Student: The target is Fumarase D from Yersiniaceae, with this sequence: MVDEKAANQDDVHAVIGYAVALLLEAERPVHLHEIAALLKHEAEKASNEVFKHNCLNALRLIAEKMN

The starting binder is: SLKKALDKAIKLLKDLDEELGEEMEEELEELYEKFKNNLLFVYFIGGLKFILELDSDIKDEEKKIKKKKLIKKIFKRFKKLLKKLEDDDEENNN

In silico complex, binder last:
Amino acid sequence: MVDEKAANQDDVHAVIGYAVALLLEAERPVHLHEIAALLKHEAEKASNEVFKHNCLNALRLIAEKMN
Amino acid sequence: SLKKALDKAIKLLKDLDEELGEEMEEELEELYEKFKNNLLFVYFIGGLKFILELDSDIKDEEKKIKKKKLIKKIFKRFKKLLKKLEDDDEENNN
Repeated sequence: MVDEKAANQDDVHAVIGYAVALLLEAERPVHLHEIAALLKHEAEKASNEVFKHNCLNALRLIAEKMN
Repeated sequence: SLKKALDKAIKLLKDLDEELGEEMEEELEELYEKFKNNLLFVYFIGGLKFILELDSDIKDEEKKIKKKKLIKKIFKRFKKLLKKLEDDDEENNN
């Protein structure tokens, strides 16, 4: 019953939520371009390929919503 | 689904600290009923689950305490953010 595409979406939502949590911890505005900037930074620094892949997919999702 | 992610996050919270998990469960379920269609809430639940799953087999008590403090801080600030958004709506309704 579980859709594989839904599971991949959960991973993308998870890294977006992580960026939100980091912004909240830093008392920074939780806006889409702030989230995107943070995810870009995290993707550039990531040594974990799965995490990096999820960050890049999250950036694509956010870009679609911003346009 | 959001409900599955919420239930998993609550379970992981209770595994980390039973009292914290029970307290947050009540608050998270109330927020779910009000904000389940709010994109920010969906993202927050995903992020909470992610943080809880990260190093979920932590044995170091000092790292465990730091994770609990992080979760409490971000949840407190998230609740303030949601309350401010709700108050802005009421301001327009007179």

Every structure and binding outcome here is a computed prediction, not a measurement.

How does a mutant with F50N and L81V fare?

Tutor: It ranks lower than the start, which remains our baseline, the best design so far. The binder's Phe50, in helix 3, rests against target Ala14, Tyr18 and Phe51, while its Leu81, in helix 4, meets target Val30. The mutant has no reliable bound arrangement. Small, polar asparagine probably covers that aromatic patch poorly, though either mutation could be responsible.

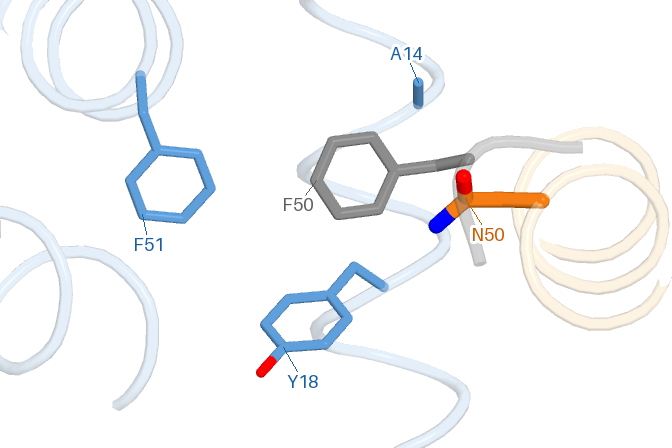
F50N beside target Ala14, Tyr18 and Phe51, with the old side chain gray, the new one orange and target residues blue. In every panel, a dashed line is a polar contact in that particular model; some don't hold up in repeat predictions, and the text doesn't count them.

Student: What about G47Y with F50L?

Tutor: This mutant is far less likely to bind, by the model, and cannot be placed with confidence. The binder's Gly47, in helix 3, grazes target His13, Ala14, Gly17 and Tyr18. Glycine lets helices approach closely, so tyrosine may wedge them apart. Leucine also removes the aromatic ring at position 50, and the two effects cannot be separated.

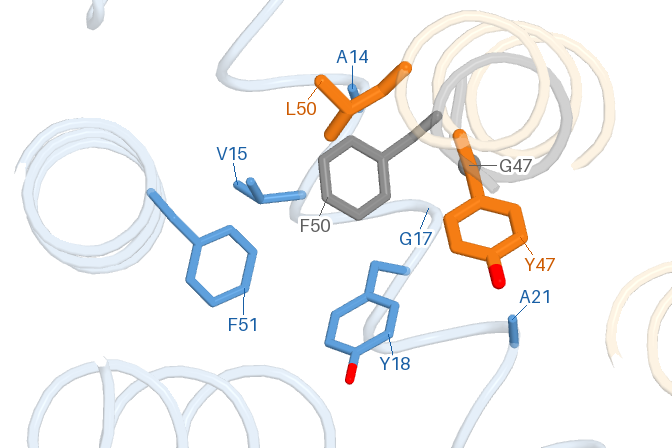
G47Y and F50L near target Ala14, Gly17, Tyr18 and Phe51.

Student: And S1N with L39K?

Tutor: The pair is predicted to diminish binding. The binder's terminal Ser1 only brushes target Asp10, whereas its Leu39, in helix 3, lies against target Lys65. A second lysine there could bring charge repulsion, but that is an inference, since the mutant's placement is uncertain.

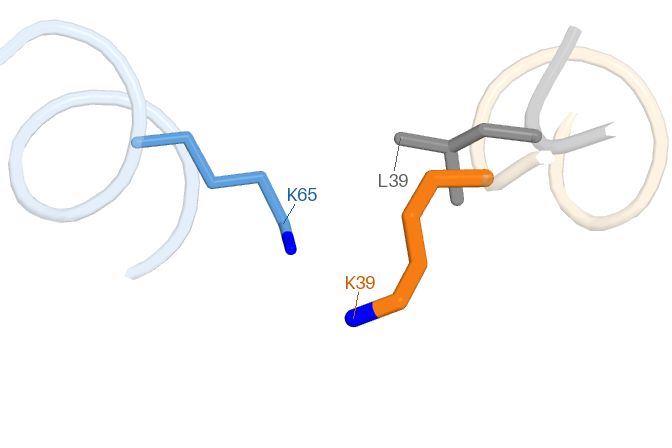
L39K beside target Lys65.

Student: What do L40Q and L70M do together?

Tutor: They make the design inferior by the score. In the baseline, binder Leu40 in helix 3 contacts target Val20, and binder Leu70 in helix 4 contacts target Glu25. No dependable complex emerges for the mutant. Polar glutamine may be a poor partner for valine, although methionine could contribute too.

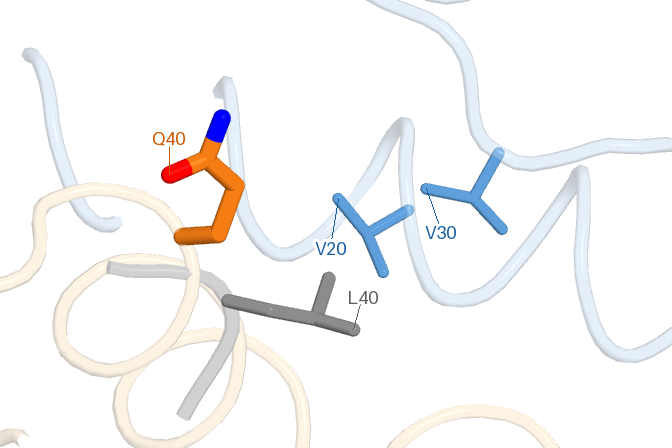
L40Q near target Val20 and Val30.

Student: How about S1G with L81E?

Tutor: It ranks about level, so the baseline stays. Binder position 1 loses its faint contact with target Asp10. Position 81 gives up target Val30 and just skims target Leu24, while binder Ile51 loses its packing against target Tyr18. Neither the serine nor the leucine appears essential.

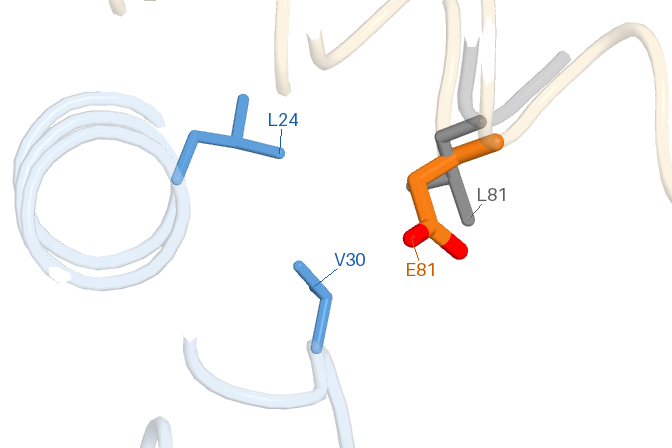
L81E near target Leu24 and Val30.

Student: What happens with R77H alone?

Tutor: The mutant ranks lower. The binder's Arg77, in helix 4, hydrogen-bonds to the backbone of target Leu24 and Glu25, lies against Leu24 and Glu27, and forms a salt bridge with Glu27. With histidine, the binder has no convincing placement. The lost contacts need not be the cause, as the short, rigid ring may itself fit badly here.

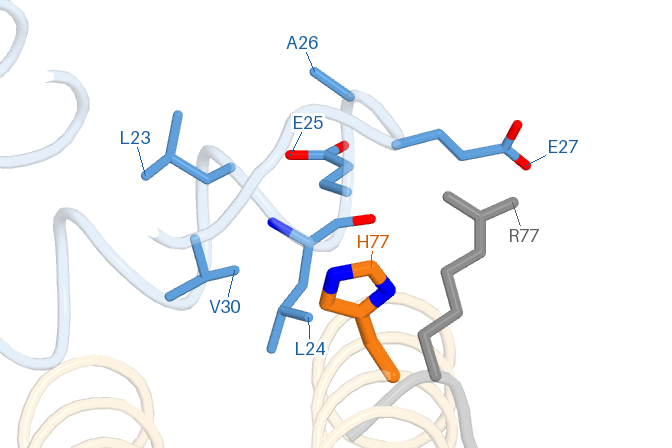
R77H overlaid on the baseline's pose, near target Leu24, Glu25 and Glu27.

Student: And Y43W?

Tutor: It is predicted to boost binding greatly, and becomes the baseline. The binder's Tyr43, in helix 3, contacts target His13 and Ile16. Tryptophan keeps both and also reaches target Leu32, so its larger ring system probably fills this mostly hydrophobic site more completely. Elsewhere, binder Val42 now meets target His13, and binder Ile74 meets target Leu24.

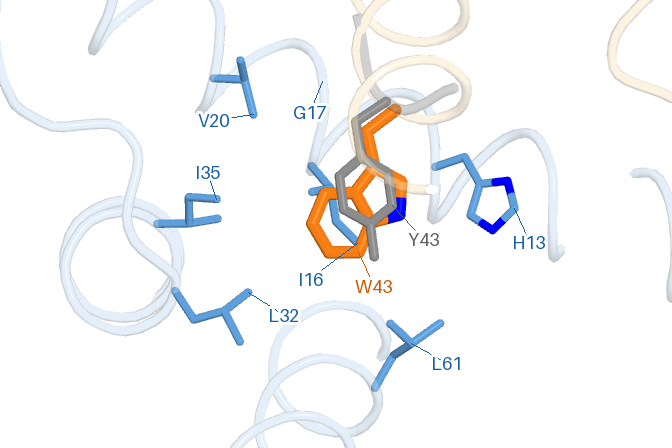
Y43W among target His13, Ile16, Leu32 and their neighbors.

Student: What does I74Y do on that baseline?

Tutor: The result is far inferior by the score. The binder's Ile74, in helix 4, nestles against target Ala21, Leu24 and Glu25. Tyrosine leaves no trustworthy bound structure, perhaps because its long, rigid ring cannot fit between the helices.

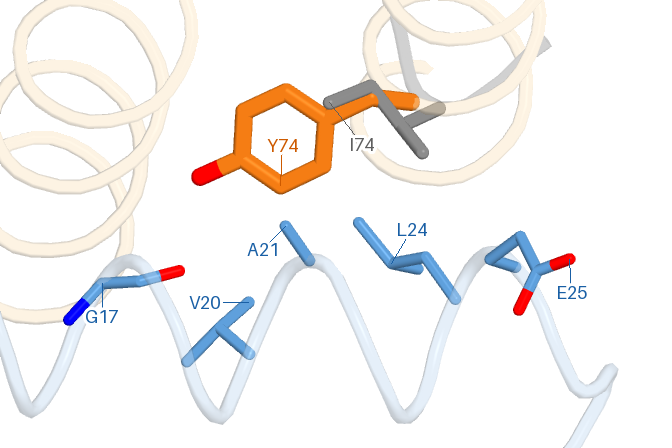
I74Y overlaid on the baseline's pose, near target Ala21, Leu24 and Glu25.

Student: How does G46H with L70F fare?

Tutor: It ranks higher, and both mutations are carried forward. The binder's Gly46, in helix 3, hardly reaches target His13 and Ala14, whereas histidine packs against both and against target Asp10. It plausibly fills a gap at a partly polar spot. Binder Phe70 contacts target Glu25 just as leucine does. The contacts point toward histidine, but neither mutation is tested alone.

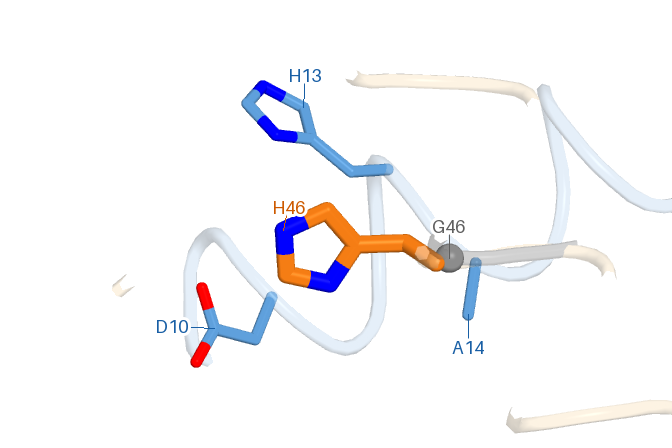
G46H beside target Asp10, His13 and Ala14.

Student: What about I74M with R77V?

Tutor: Predicted binding is essentially unchanged, and neither is kept. Flexible methionine retains the contacts with target Ala21, Leu24 and Glu25. Valine touches only target Leu24, giving up arginine's hydrogen bonds and salt bridge. Neighbors may compensate: binder Phe70 gains target Ala21 and Leu22, and binder Lys73 trades its salt bridge with target Glu25 for a hydrogen bond to that residue's backbone.

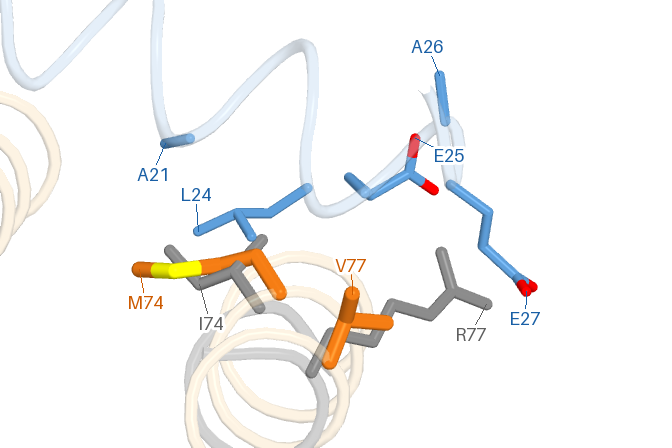
R77V and I74M near target Ala21, Leu24, Glu25 and Glu27.

Student: And I51F with F70H?

Tutor: By the model, that mutant is much less likely to bind, and its position on the target is unresolved. In the baseline, binder Ile51 in helix 3 leans on target Tyr18, and binder Phe70 on target Glu25. Phenylalanine might crowd the tyrosine, or the more polar histidine might pack less well at position 70.

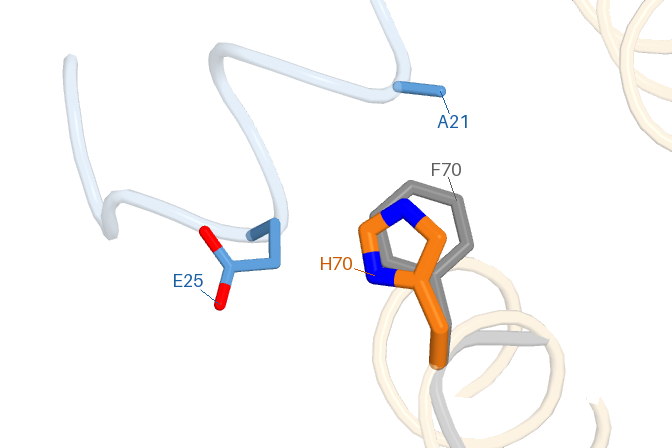
F70H overlaid on the baseline's pose, near target Ala21 and Glu25.

Student: What comes of L40R with G47S?

Tutor: It ranks far lower, with no reliable complex. Binder Leu40 lightly touches target Val30 in this baseline, so arginine would bring a charge into hydrophobic surroundings. Serine adds bulk where binder Gly47 sits close to target Gly17 and Tyr18. Both mutants that replace this glycine fall steeply, suggesting little room there, though each carries a second mutation.

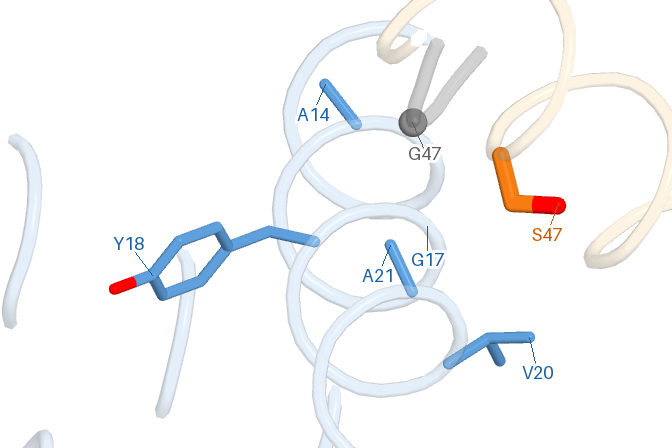
G47S near target Ala14, Gly17, Tyr18 and Ala21.

Student: What does I51L do by itself?

Tutor: It is predicted to diminish binding sharply. The binder's Ile51 contacts target Tyr18, and with leucine the binder cannot be placed confidently. The two side chains share size and hydrophobicity but branch differently, so shape may matter. The contacts alone don't explain so large a drop.

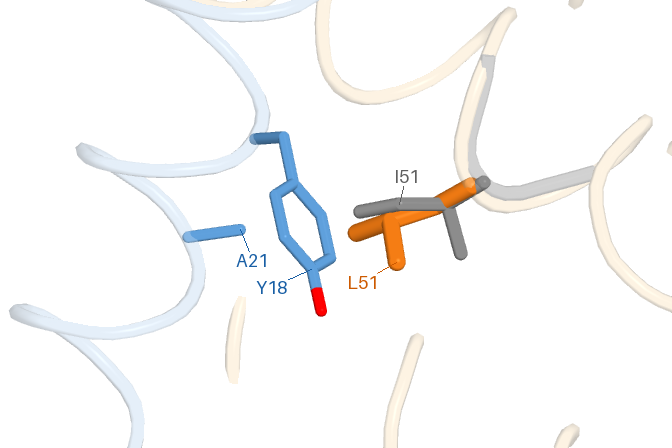
I51L overlaid on the baseline's pose, beside target Tyr18 and Ala21.

Student: How about D55N?

Tutor: It is equivalent by the score, so the baseline holds. This binder loop position makes no lasting contact with the target as either aspartate or asparagine, and its charge seems unimportant to the interface.

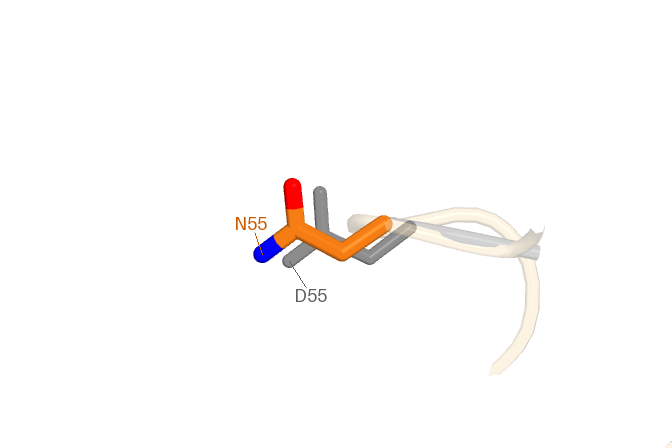
D55N, with no target residue close enough to be drawn.

Student: And E26K with L39E?

Tutor: That mutant is superior by the score and becomes the baseline. Binder position 26, in helix 2, has no steady target contact before or after. Binder Glu39 keeps leucine's packing against target Lys65 and adds a salt bridge to it, while binder Trp43 gains contacts with target Ile62 and Lys65. Charge pairing is the likely explanation and fits the lower rank of the mutant containing L39K, although E26K may also contribute.

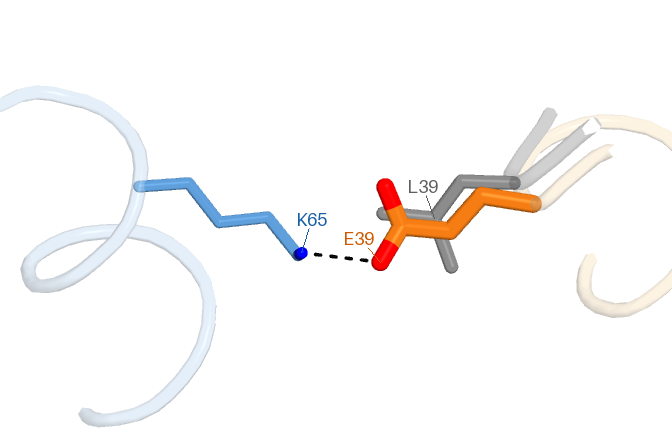
L39E beside target Lys65.

Student: What does R77V do on its own?

Tutor: It ranks about the same and is not adopted. Valine again keeps only target Leu24. Binder Phe70 picks up target Ala21, while binder Lys73 meets target Glu27 and swaps its salt bridge with target Glu25 for a backbone hydrogen bond. Arginine's polar contacts therefore look replaceable, which suggests that the drop with R77H reflects something particular to histidine.

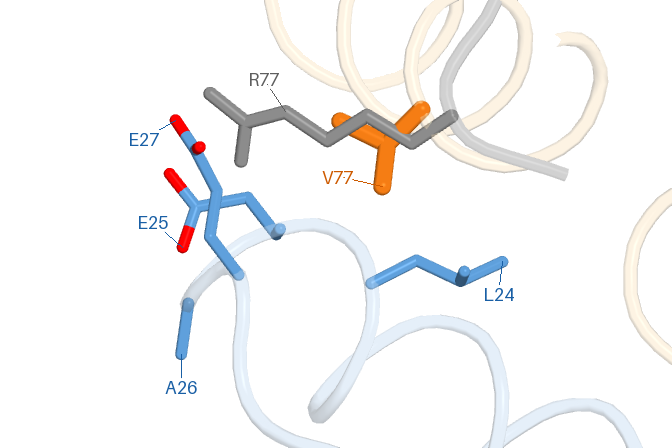
R77V near target Leu24, Glu25, Ala26 and Glu27.

Student: What about I65K in the binder?

Tutor: The mutant is about as likely to bind, by the model, and the baseline stays. Although this position lies in helix 4, neither isoleucine nor lysine engages the target consistently, which probably explains why the added charge is tolerated.

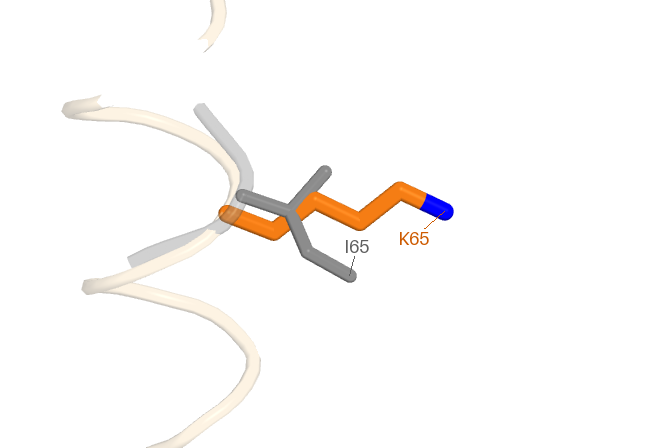
I65K, with no target residue near enough to show.

Student: How do K8R and E91A fare?

Tutor: They leave the ranking much as it is, and are not kept. Binder position 8 lies in helix 1 and position 91 in a loop. Neither has a persistent target contact before or after mutation.

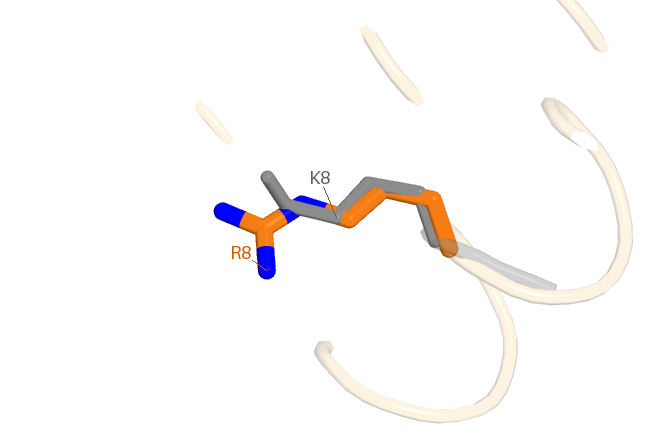
K8R, with no target residue within drawing range.

Student: And S56A with D89E?

Tutor: The score puts this mutant on a par with the baseline, which stands. Both positions are in binder loops, and neither removing the hydroxyl nor lengthening the acidic side chain creates a stable target contact.

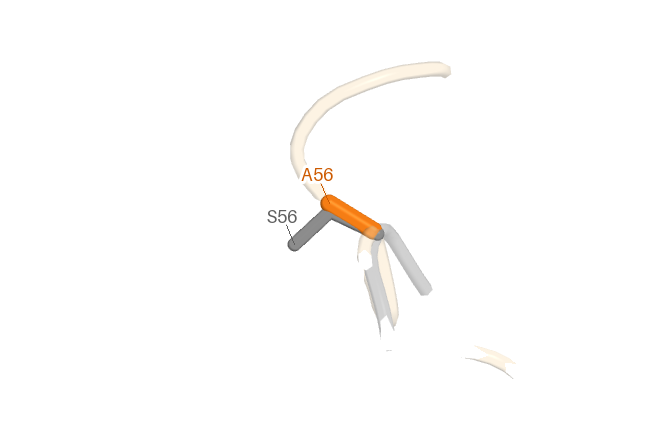
S56A, with no target residue close enough to appear.

Student: Which design is best overall?

Tutor: The one carrying E26K, L39E, Y43W, G46H and L70F. It ranks far higher than the start and has a confidently predicted interface. Its sequence is: SLKKALDKAIKLLKDLDEELGEEMEKELEELYEKFKNNELFVWFIHGLKFILELDSDIKDEEKKIKKKKFIKKIFKRFKKLLKKLEDDDEENNN

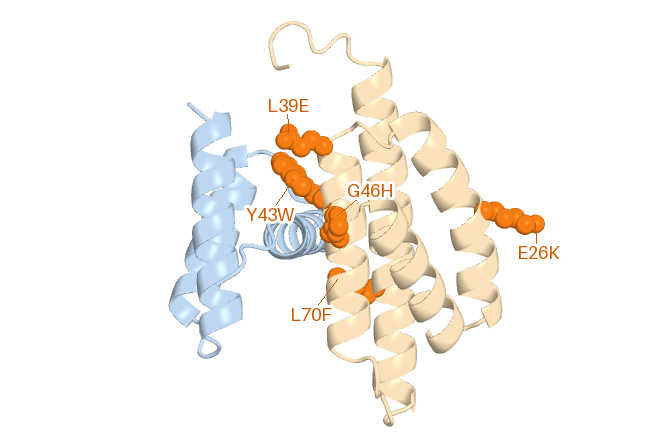
The whole final complex, with the target pale blue, the binder pale orange and side chains that differ from the start as orange spheres.

Student: What does this target want from a binder?

Tutor: The predictions favor a largely hydrophobic face on binder helices 3 and 4, bordered by polar partners. The clearest preference is tryptophan at binder position 43, against target His13, Ile16, Leu32, Ile62 and Lys65. Paired mutations also support glutamate at 39, opposite target Lys65, and histidine at 46, against target Asp10, His13 and Ala14, with phenylalanine at 70 beside target Glu25.

They favor keeping binder Phe50 and Ile51 around target Tyr18, glycine at 47, and leucine at 40 against target Val20. Binder Phe44 and Phe78 cover target Leu24, though no mutant tests them. Binder position 74 suits isoleucine and appears to accept methionine, 77 takes arginine or valine, and Lys73 provides a polar partner for target Glu25.

The single mutations to avoid are I51L, I74Y and R77H. Less directly, the predictions argue against a larger residue at 47, a positive charge at 39, polar or charged residues at 40, and losing the ring at 50. Mutations confined to positions outside the interface make little predicted difference.